# A helical minibinder on the β-sheet of CutA

The surface covered by the binder is a stretch of β-sheet on the divalent-cation tolerance protein CutA, from unclassified Candidatus Peregrinibacteria. Aliphatic and aromatic side chains line these strands, with a few polar groups among them. The binder, 93 residues long, lays its second and third helices across them.

Target sequence: MEQLFYITTKNKAEAKKIGRVLVKEKLATCINCWGGVDSVYWWKGKIEETKEGVLLVKTTEQLKRAVVKRIKELHSYEEPSIIGL

Starting binder sequence: MTKEEKIERLLSLFKTYEELYKEFLELDDKPNADFAFALMDKAQKALKALKENGDDEEVDEEIEKLLKIMENIMLLMIEEVRESKNEEEISSN

Computed backbone of the complex, before any changes:
């Protein structure tokens, strides 16, 4: 009956943006989002950090395909990681 | 990873999500309580699938992927509970 999706986004702000659209359009009953794991590395003599966002979506089996389609439309990555749980 | 290790990790996930569910209810965080409850159910269904189809390579791979994702979500939720409790303590003091 219910379907969960786990999505990685560019950052927390993108996770929030996508999540809000899904709820506003009644494609998700609720969402949660977090800032992701920090990636720390050297680049051109400086320490660089990147933070991906995590979006967790709760929806229905009936809406699961519409949710995936909508996430792909909104996501900044061309091939986003969208994993059904 | 062995079947026994997967069972142990899924049981640990179930127990941890049960505690998170109770914690989020106490914090009056209904969205996260609902997520924790749904993830408890997912862990239980994964245990059933493992017991019924544990020799199936596709089921085995799906459960390993699920474990990693659910453990990552668990860690994010544990930190969120800790942050919420710190905020309550500061406000109360």
């Amino acid at each position: 009956m219910e379907q969960l999706f786990y999505i990685t986004t560019k950052n927390k702000a993108e996770a929030k943006k996508i999540g809000r659209v899904l709820v506003k359009e009644k494609l998700a009953t609720c969402i949660n989002c977090w800032g992701g794991v920090d990636s720390v590395y050297w680049w051109k003599g400086k320490i660089e950090e990147t933070k991906e966002g995590v979006l967790l979506v709760k929806t229905t089996e009936q809406l699961k395909r519409a949710v995936v389609k909508r996430i792909k439309e909104l996501h900044s990555y061309e091939e986003p990681s969208i994993i059904g749980l | 990873m062995t079947k026994e290790e997967k069972i142990e990790r899924l049981l640990s996930l179930f127990k941890t999500y049960e505690e998170l569910y109770k914690e989020f209810l106490e914090l009056d965080d209904k969205p996260n309580a609902d997520f924790a409850f749904a993830l408890m159910d997912k862990a239980q269904k994964a245990l059933k699938a493992l017991k019924e189809n544990g020799d199936d390579e596709e089921v085995d791979e799906e459960i390993e992927k699920l474990l990693k994702i659910m453990e990552n979500i668990m860690l994010l939720m544990i930190e969120e509970v800790r942050e919420s409790k710190n905020e309550e303590e500061i406000s109360s003091n």

From helix 2, the binder's Phe35 reaches into a patch around the target's Leu4, Ile31 and Leu56, while helix 3 runs past the target's Ile83, Tyr6 and Trp34. All structures and outcomes here are computational predictions, evaluated at the interface and not measured. Each design adds mutations to the current lead, initially the starting binder, and is compared with it.

## Design 1: F35M and E80Y

The binder's Phe35 lies against the target's Leu4, Cys30, Ile31, Asn32, Leu56, Val57 and Lys58, and its Glu80 hydrogen-bonds to the target's Trp34. With methionine and tyrosine in their places, the design scores below the current lead.

Met35 no longer reaches the target's Leu4, Asn32 or Val57, and Tyr80 only grazes Trp34. Either loss could matter, and this design cannot separate them.

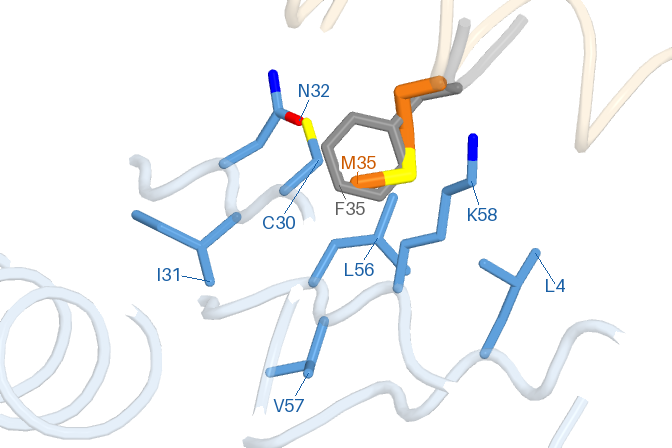
F35M beside the target's Leu4, Ile31, Leu56 and Lys58, with the old side chain gray, the new one orange and target residues blue. In every panel, a dashed line is a polar contact in that particular model; a bond that most other predictions lack is treated as absent in the text.

## Design 2: N72T

Asn72, on the binder's third helix, forms a hydrogen bond with the target's Tyr6. Threonine here leaves predicted affinity about the same.

Thr72 hardly meets the tyrosine. Elsewhere, the binder's Glu80 gains a hydrogen bond to the target's Asn32, and its Met77 leaves Trp34. The bond to Tyr6 may be worth little, or these shifts may offset its loss.

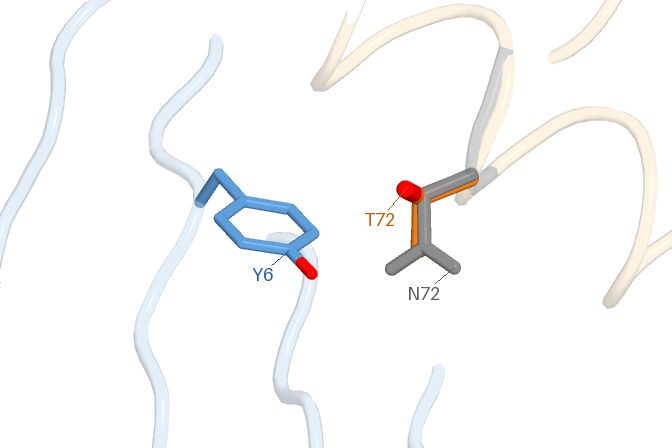
N72T next to the target's Tyr6.

## Design 3: N32F

The binder's Asn32 is hydrogen-bonded to the target residue that happens to share its name, Asn32. Changing the binder's residue to phenylalanine is predicted to weaken binding.

The ring rests against the target's Asn32 and Trp34 but cannot replace the hydrogen bond, and the binder's Met77 and Glu80 both lose their hold on Trp34. The added nonpolar surface apparently fails to repay the lost polar interactions.

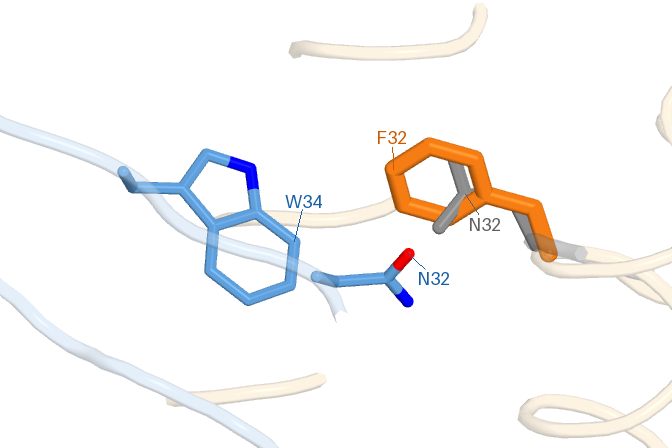
N32F with the target's Asn32 and Trp34.

## Design 4: F35M

Here methionine alone replaces the binder's Phe35, the ring between the target's Leu4, Ile31 and Leu56. The design scores level with the current lead.

Met35 gives up the target's Leu4 and Val57 but keeps the rest of the patch, and the binder's Asp34 gains a salt bridge to the target's Lys58. A flexible nonpolar chain seems an adequate substitute for the ring. This suggests that E80Y, alone or in combination, accounts for the decline in design 1.

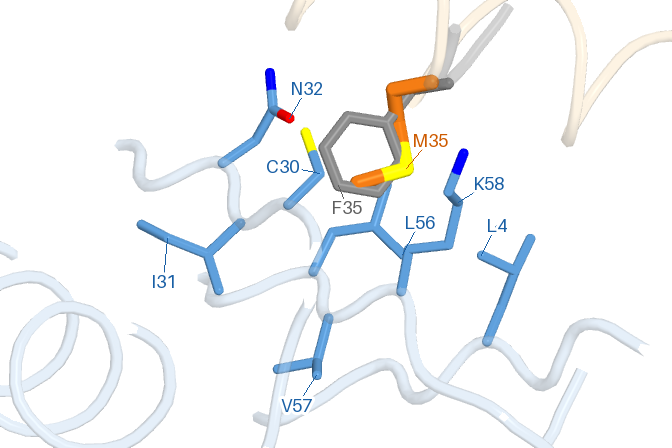
F35M among the target's Leu4, Cys30, Ile31, Asn32, Leu56, Val57 and Lys58.

## Design 5: N32R

The binder's Asn32, hydrogen-bond partner of the target's Asn32, becomes arginine. No appreciable change in binding is predicted.

Arg32 preserves the bond. The binder's Glu80 also bonds to the target's Asn32 and settles against Trp34, which the binder's Met77 no longer touches. Set beside phenylalanine, arginine suggests that hydrogen bonding matters more here than size.

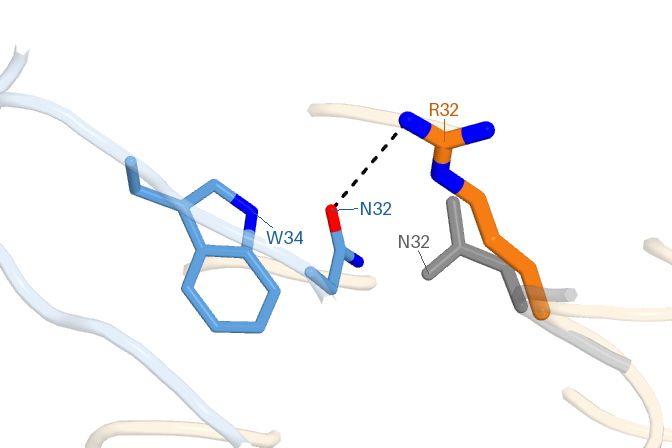
N32R near the target's Asn32 and Trp34.

## Design 6: E80M

Methionine replaces the binder's Glu80, which hydrogen-bonds to the target's Trp34. This design is predicted to bind more tightly, and it becomes the current lead.

Met80 lies against both Trp34 and Asn32 of the target. An indole offers a broad nonpolar face as well as a hydrogen-bond donor, and a pliable thioether can follow that face. Closer packing plausibly explains the gain, although it need not be the only way to satisfy this tryptophan.

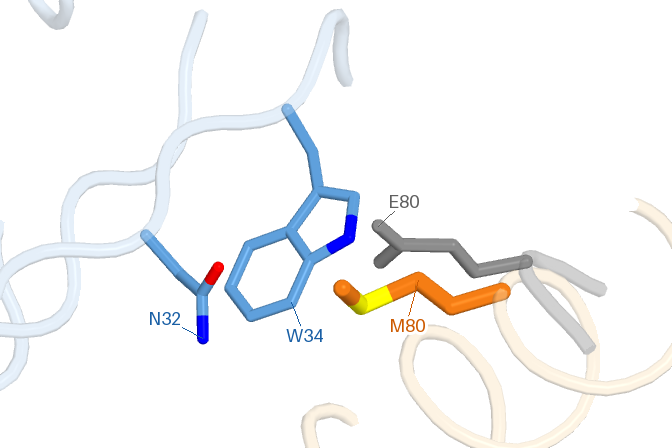
E80M beside the target's Asn32 and Trp34.

## Design 7: L39W and I69W

The binder's Leu39 touches the target's Leu4, while its Ile69 meets the target's Tyr6, Ile83 and Leu85. When both become tryptophan, the design scores far below the current lead.

The model finds no reliable placement for the binder, so new contacts cannot be described. Rigid indoles may be too large for the space between helices and sheet, though neither mutation can be blamed individually.

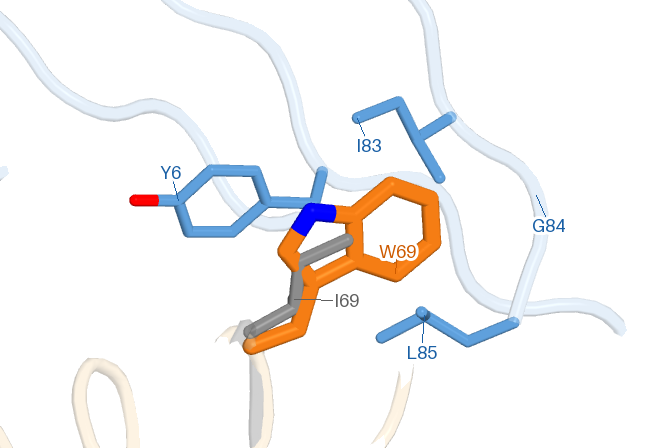
I69W, with the variant superimposed on the earlier design's pose, near the target's Tyr6, Ile83, Gly84 and Leu85.

## Design 8: K85R

Lys85 of the binder, on helix 3, has no persistent contact with the target. With arginine there, predicted affinity is essentially unchanged.

Arg85 also stays clear of the target. Exchanging similar positive side chains away from the interface presumably gives the target little to respond to.

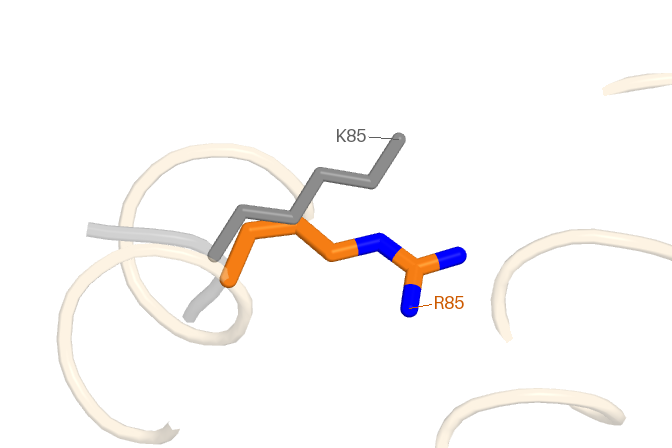
K85R, with no target residue near enough to be drawn.

## Design 9: F35Y and I73M

Tyrosine replaces the binder's Phe35 in the patch around the target's Ile31 and Leu56, and methionine replaces its Ile73, which touches the target's Tyr6 and Leu56. The pair is expected to hurt binding severely.

The predicted complex is too uncertain for its contacts to be read. Both positions border the target's Leu56, so either mutation might disturb the middle of the interface.

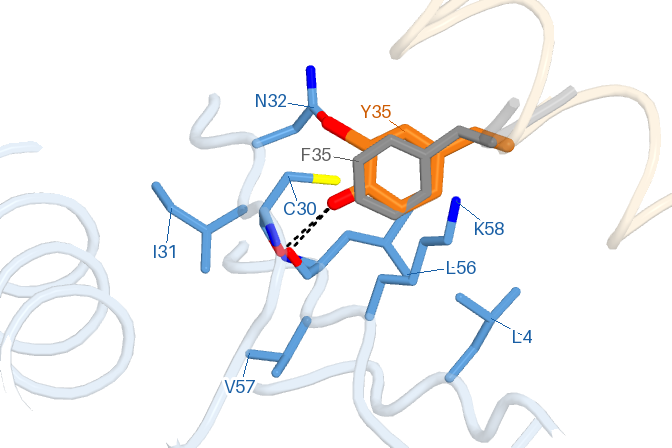
F35Y with the target's Leu4, Cys30, Ile31, Asn32, Leu56, Val57 and Lys58.

## Design 10: F35Y

On its own, F35Y adds just a hydroxyl to the binder ring that contacts the target's Leu4, Cys30 to Asn32, and Leu56 to Lys58. Predicted affinity is far lower.

Tyr35 hydrogen-bonds to the target backbone at Cys30, Leu56 and Lys58, yet loses its packing against Ile31, Asn32 and Val57. Accommodating the hydroxyl probably displaces the ring, and burying a polar group carries a cost that the new bonds may not recover. This mutation could be enough to explain design 9.

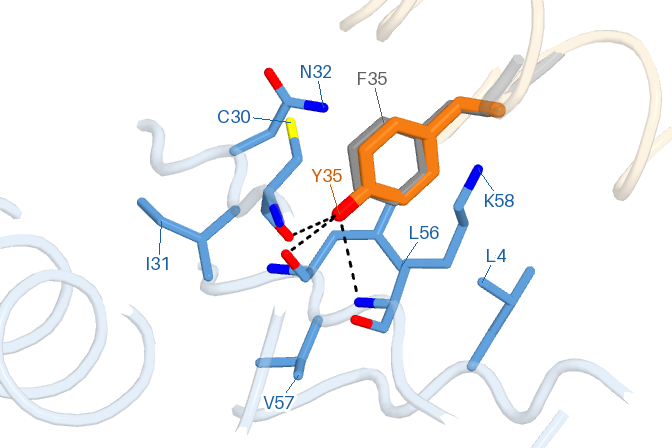
F35Y amid the target's Cys30, Ile31, Leu56, Lys58 and their neighbors.

## Design 11: L66K

The binder's Leu66, which only brushes the target's Leu85, becomes lysine. The mutation is predicted to strengthen binding and is carried forward with E80M.

Lys66 now rests against that leucine, probably using the long hydrocarbon stem beneath its charge. Helix 2 adjusts too: the binder's Ala38 and Lys42 meet the target's Leu4, and Lys42 bonds to the backbone of the target's Glu2, while Phe35 loses touch with Val57. The benefit may come from this wider reseating as much as from the lysine itself.

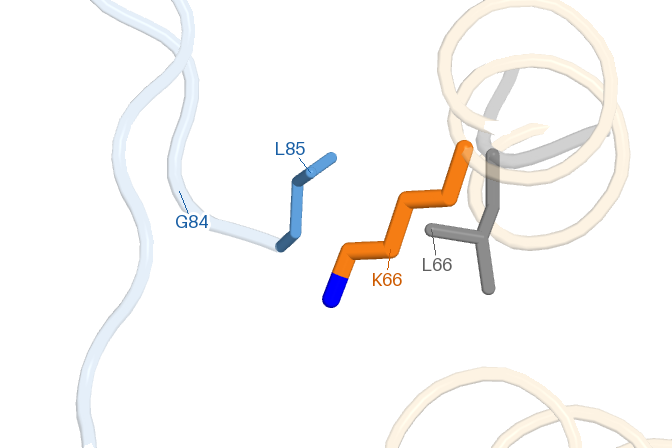
L66K beside the target's Gly84 and Leu85.

## Design 12: I69M

Methionine is substituted for the binder's Ile69, which sits against the target's Tyr6, Ile83 and Leu85. The resulting design is predicted to bind more weakly.

Met69 touches the same residues, so the contacts do not explain the decline. One possibility is that a longer side chain fits poorly where helix and sheet lie close together.

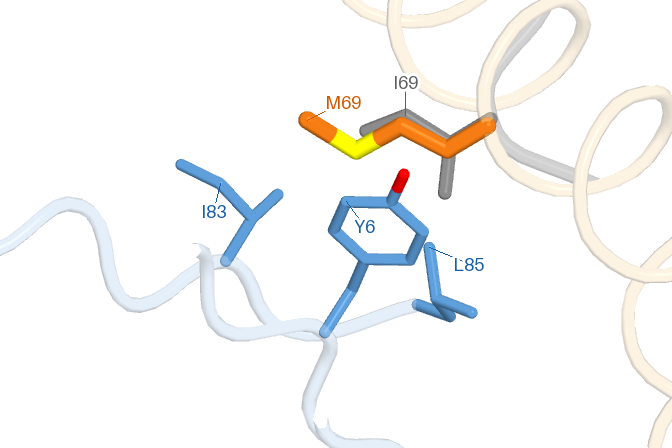
I69M with the target's Tyr6, Ile83 and Leu85.

## Design 13: Y17F and I69A

The binder's Tyr17, on helix 1 with no lasting target contact, becomes phenylalanine, and its Ile69, against the target's Tyr6, Ile83 and Leu85, becomes alanine. Together they score above the current lead, and both join E80M and L66K.

Phe17 remains away from the target, and Ala69 touches only Tyr6. The binder's Leu76 gains contact with the target's Val54, while its Lys65 leaves Ile83. A small residue at 69 may let the helix settle better, in keeping with the methionine and tryptophan results, but an indirect contribution from Y17F cannot be excluded.

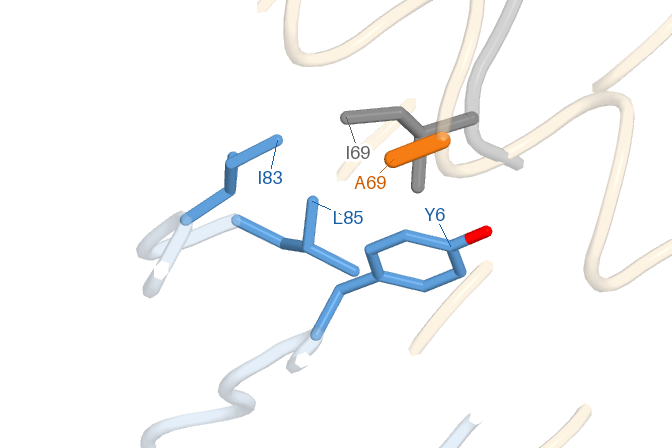
I69A facing the target's Tyr6, Ile83 and Leu85.

## Design 14: A69N and L76F

Asparagine replaces the binder's Ala69, next to the target's Tyr6, and phenylalanine replaces its Leu76, which contacts the target's Trp34 and Val54. Predicted affinity is much lower.

Asn69 still touches Tyr6, while Phe76 meets the target's Asn32 and Trp34 and misses Val54. The binder's Met70 and Met80 lose the target's Leu85 and Trp34, respectively, although Lys65 regains Ile83. Added bulk may be shifting helix 3, with each mutation's share unresolved.

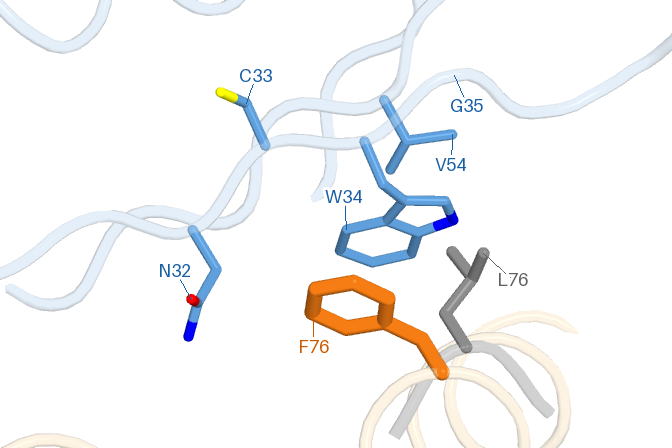
L76F near the target's Asn32, Cys33, Trp34, Gly35 and Val54.

## Design 15: I73V

The binder's Ile73, lying against the target's Tyr6 and Leu56, is shortened to valine. The design scores about even with the current lead.

Val73 keeps both partners. It shares isoleucine's branched, nonpolar shape, and the missing carbon seems to contribute little.

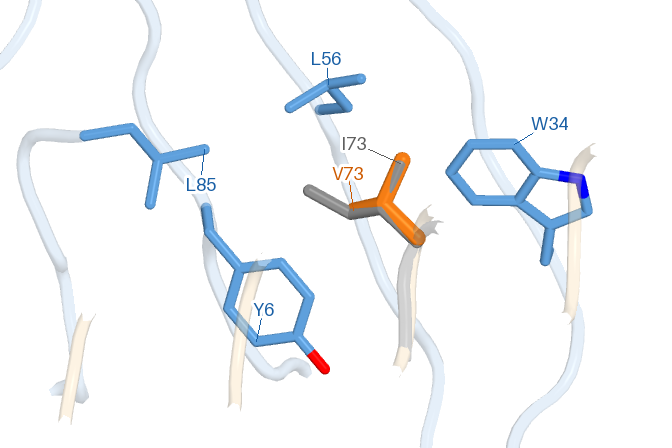
I73V with the target's Tyr6, Trp34, Leu56 and Leu85.

## Design 16: N72T and I73V

This design combines threonine for the binder's Asn72, hydrogen-bonded to the target's Tyr6, with valine for its Ile73, which touches Tyr6 and Leu56. The pair is expected neither to help nor to hurt appreciably.

Thr72 leans against the tyrosine without the hydrogen bond, and Val73 retains the isoleucine's contacts. As in design 2, that bond appears dispensable.

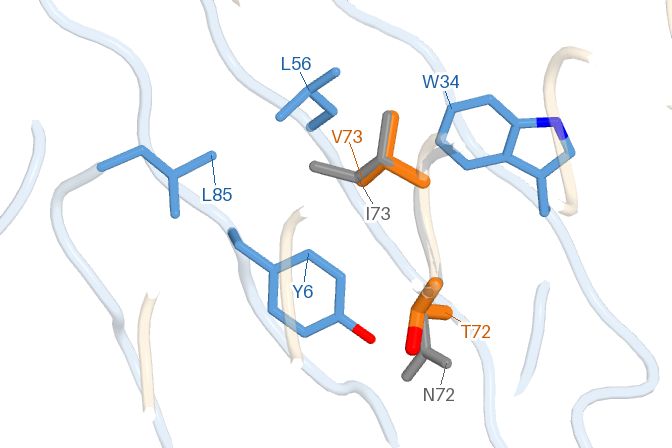
N72T and I73V near the target's Tyr6, Trp34, Leu56 and Leu85.

## Design 17: M80D

Aspartate takes the place of the binder's Met80, which in the current lead lies against the target's Trp34. Predicted binding stays about the same.

Asp80 hydrogen-bonds to the tryptophan, and the binder's Ala38 loses contact with the target's Leu4. A short acid can evidently stand in for methionine in this setting, so the gain from E80M is unlikely to reflect a simple aversion to negative charge.

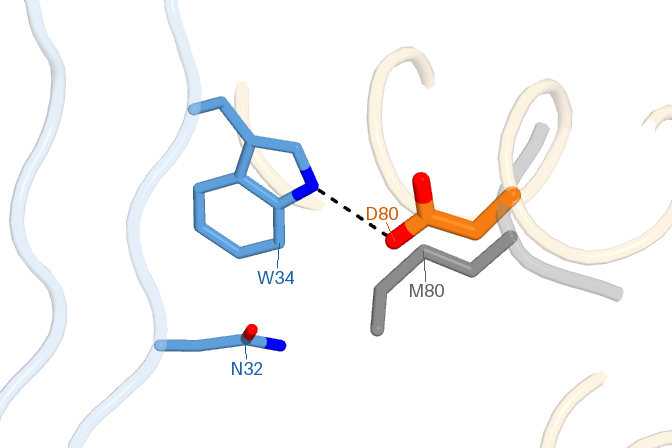
M80D beside the target's Asn32 and Trp34.

## Design 18: L47E and M80D

The binder's Leu47, on helix 2 without a stable target contact, becomes glutamate, while Met80, against the target's Trp34, again becomes aspartate. This combination scores on a par with the current lead.

Glu47 does not engage the target, and the other changes repeat those of design 17. The extra charge probably lies too far from the interface to matter.

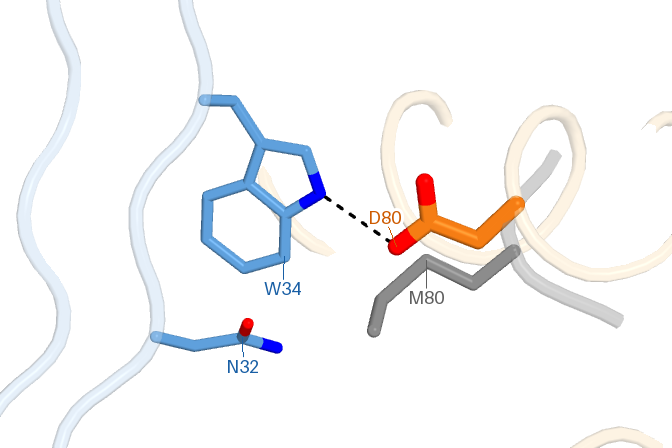
M80D with the target's Asn32 and Trp34, in the design that also carries L47E.

## Design 19: N32T and M80P

Threonine replaces the binder's Asn32, bonded to the target's Asn32, and proline replaces its Met80, beside the target's Trp34. These mutations are predicted to weaken binding.

Thr32 maintains the hydrogen bond, but Pro80 has no consistent contact with the target. Proline also lacks the backbone NH that a helix relies on, making it the likelier cause, though neither mutation is tested alone.

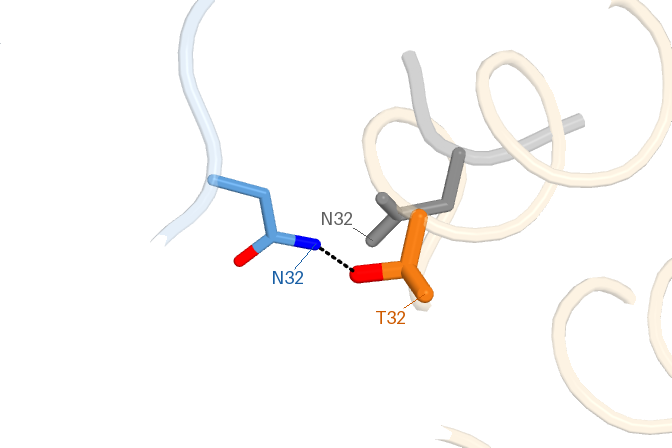
N32T next to the target's Asn32.

## The resulting binder

The best design overall is design 13, carrying Y17F, L66K, I69A and E80M. It scores far above the starting binder, and its interface is predicted with confidence.

Final binder sequence: MTKEEKIERLLSLFKTFEELYKEFLELDDKPNADFAFALMDKAQKALKALKENGDDEEVDEEIEKKLKAMENIMLLMIEMVRESKNEEEISSN

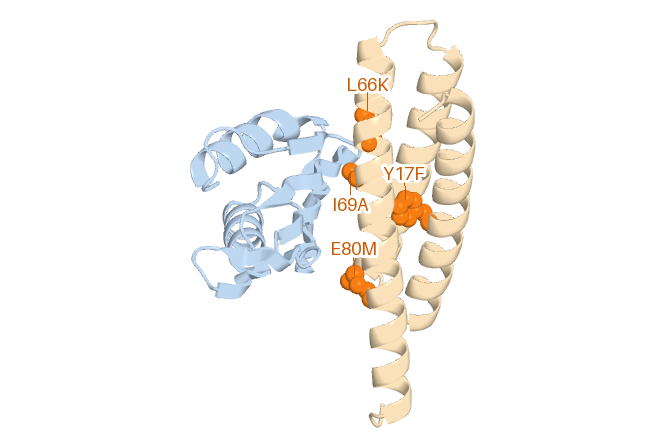
The whole final complex, with the target pale blue, the binder pale orange and side chains that differ from the start as orange spheres.

## What the predictions favor on this surface

At the center, the predictions favor a nonpolar side chain at binder position 35, against the target's Leu4, Ile31 and Leu56. Phenylalanine and methionine both serve, whereas tyrosine is strongly disfavored despite its extra hydrogen bonds. The binder's Ala38, Leu39 and Lys42 complete the cover over the target's Leu4, and its Lys66 and Met70 meet the target's Leu85, with lysine preferred to leucine at 66.

Over the target's Tyr6, modest side chains fare best in the models: alanine at binder position 69, seen only together with Y17F, asparagine or threonine at 72, and isoleucine or valine at 73. Near the target's Asn32 and Trp34, the models favor a hydrogen-bonding residue at binder position 32, leucine at 76, and a residue at 80 that engages the indole, whether methionine by packing or aspartate by hydrogen bonding.

Besides tyrosine at 35, the predictions argue against phenylalanine at binder position 32 and methionine at 69. Tryptophan at 39 or 69, asparagine at 69, phenylalanine at 76, and tyrosine or proline at 80 are also suspect, though each appears only in a paired mutation. Across these designs, a side chain's fit to the sheet seems a better guide to predicted affinity than added bulk or added hydrogen bonds.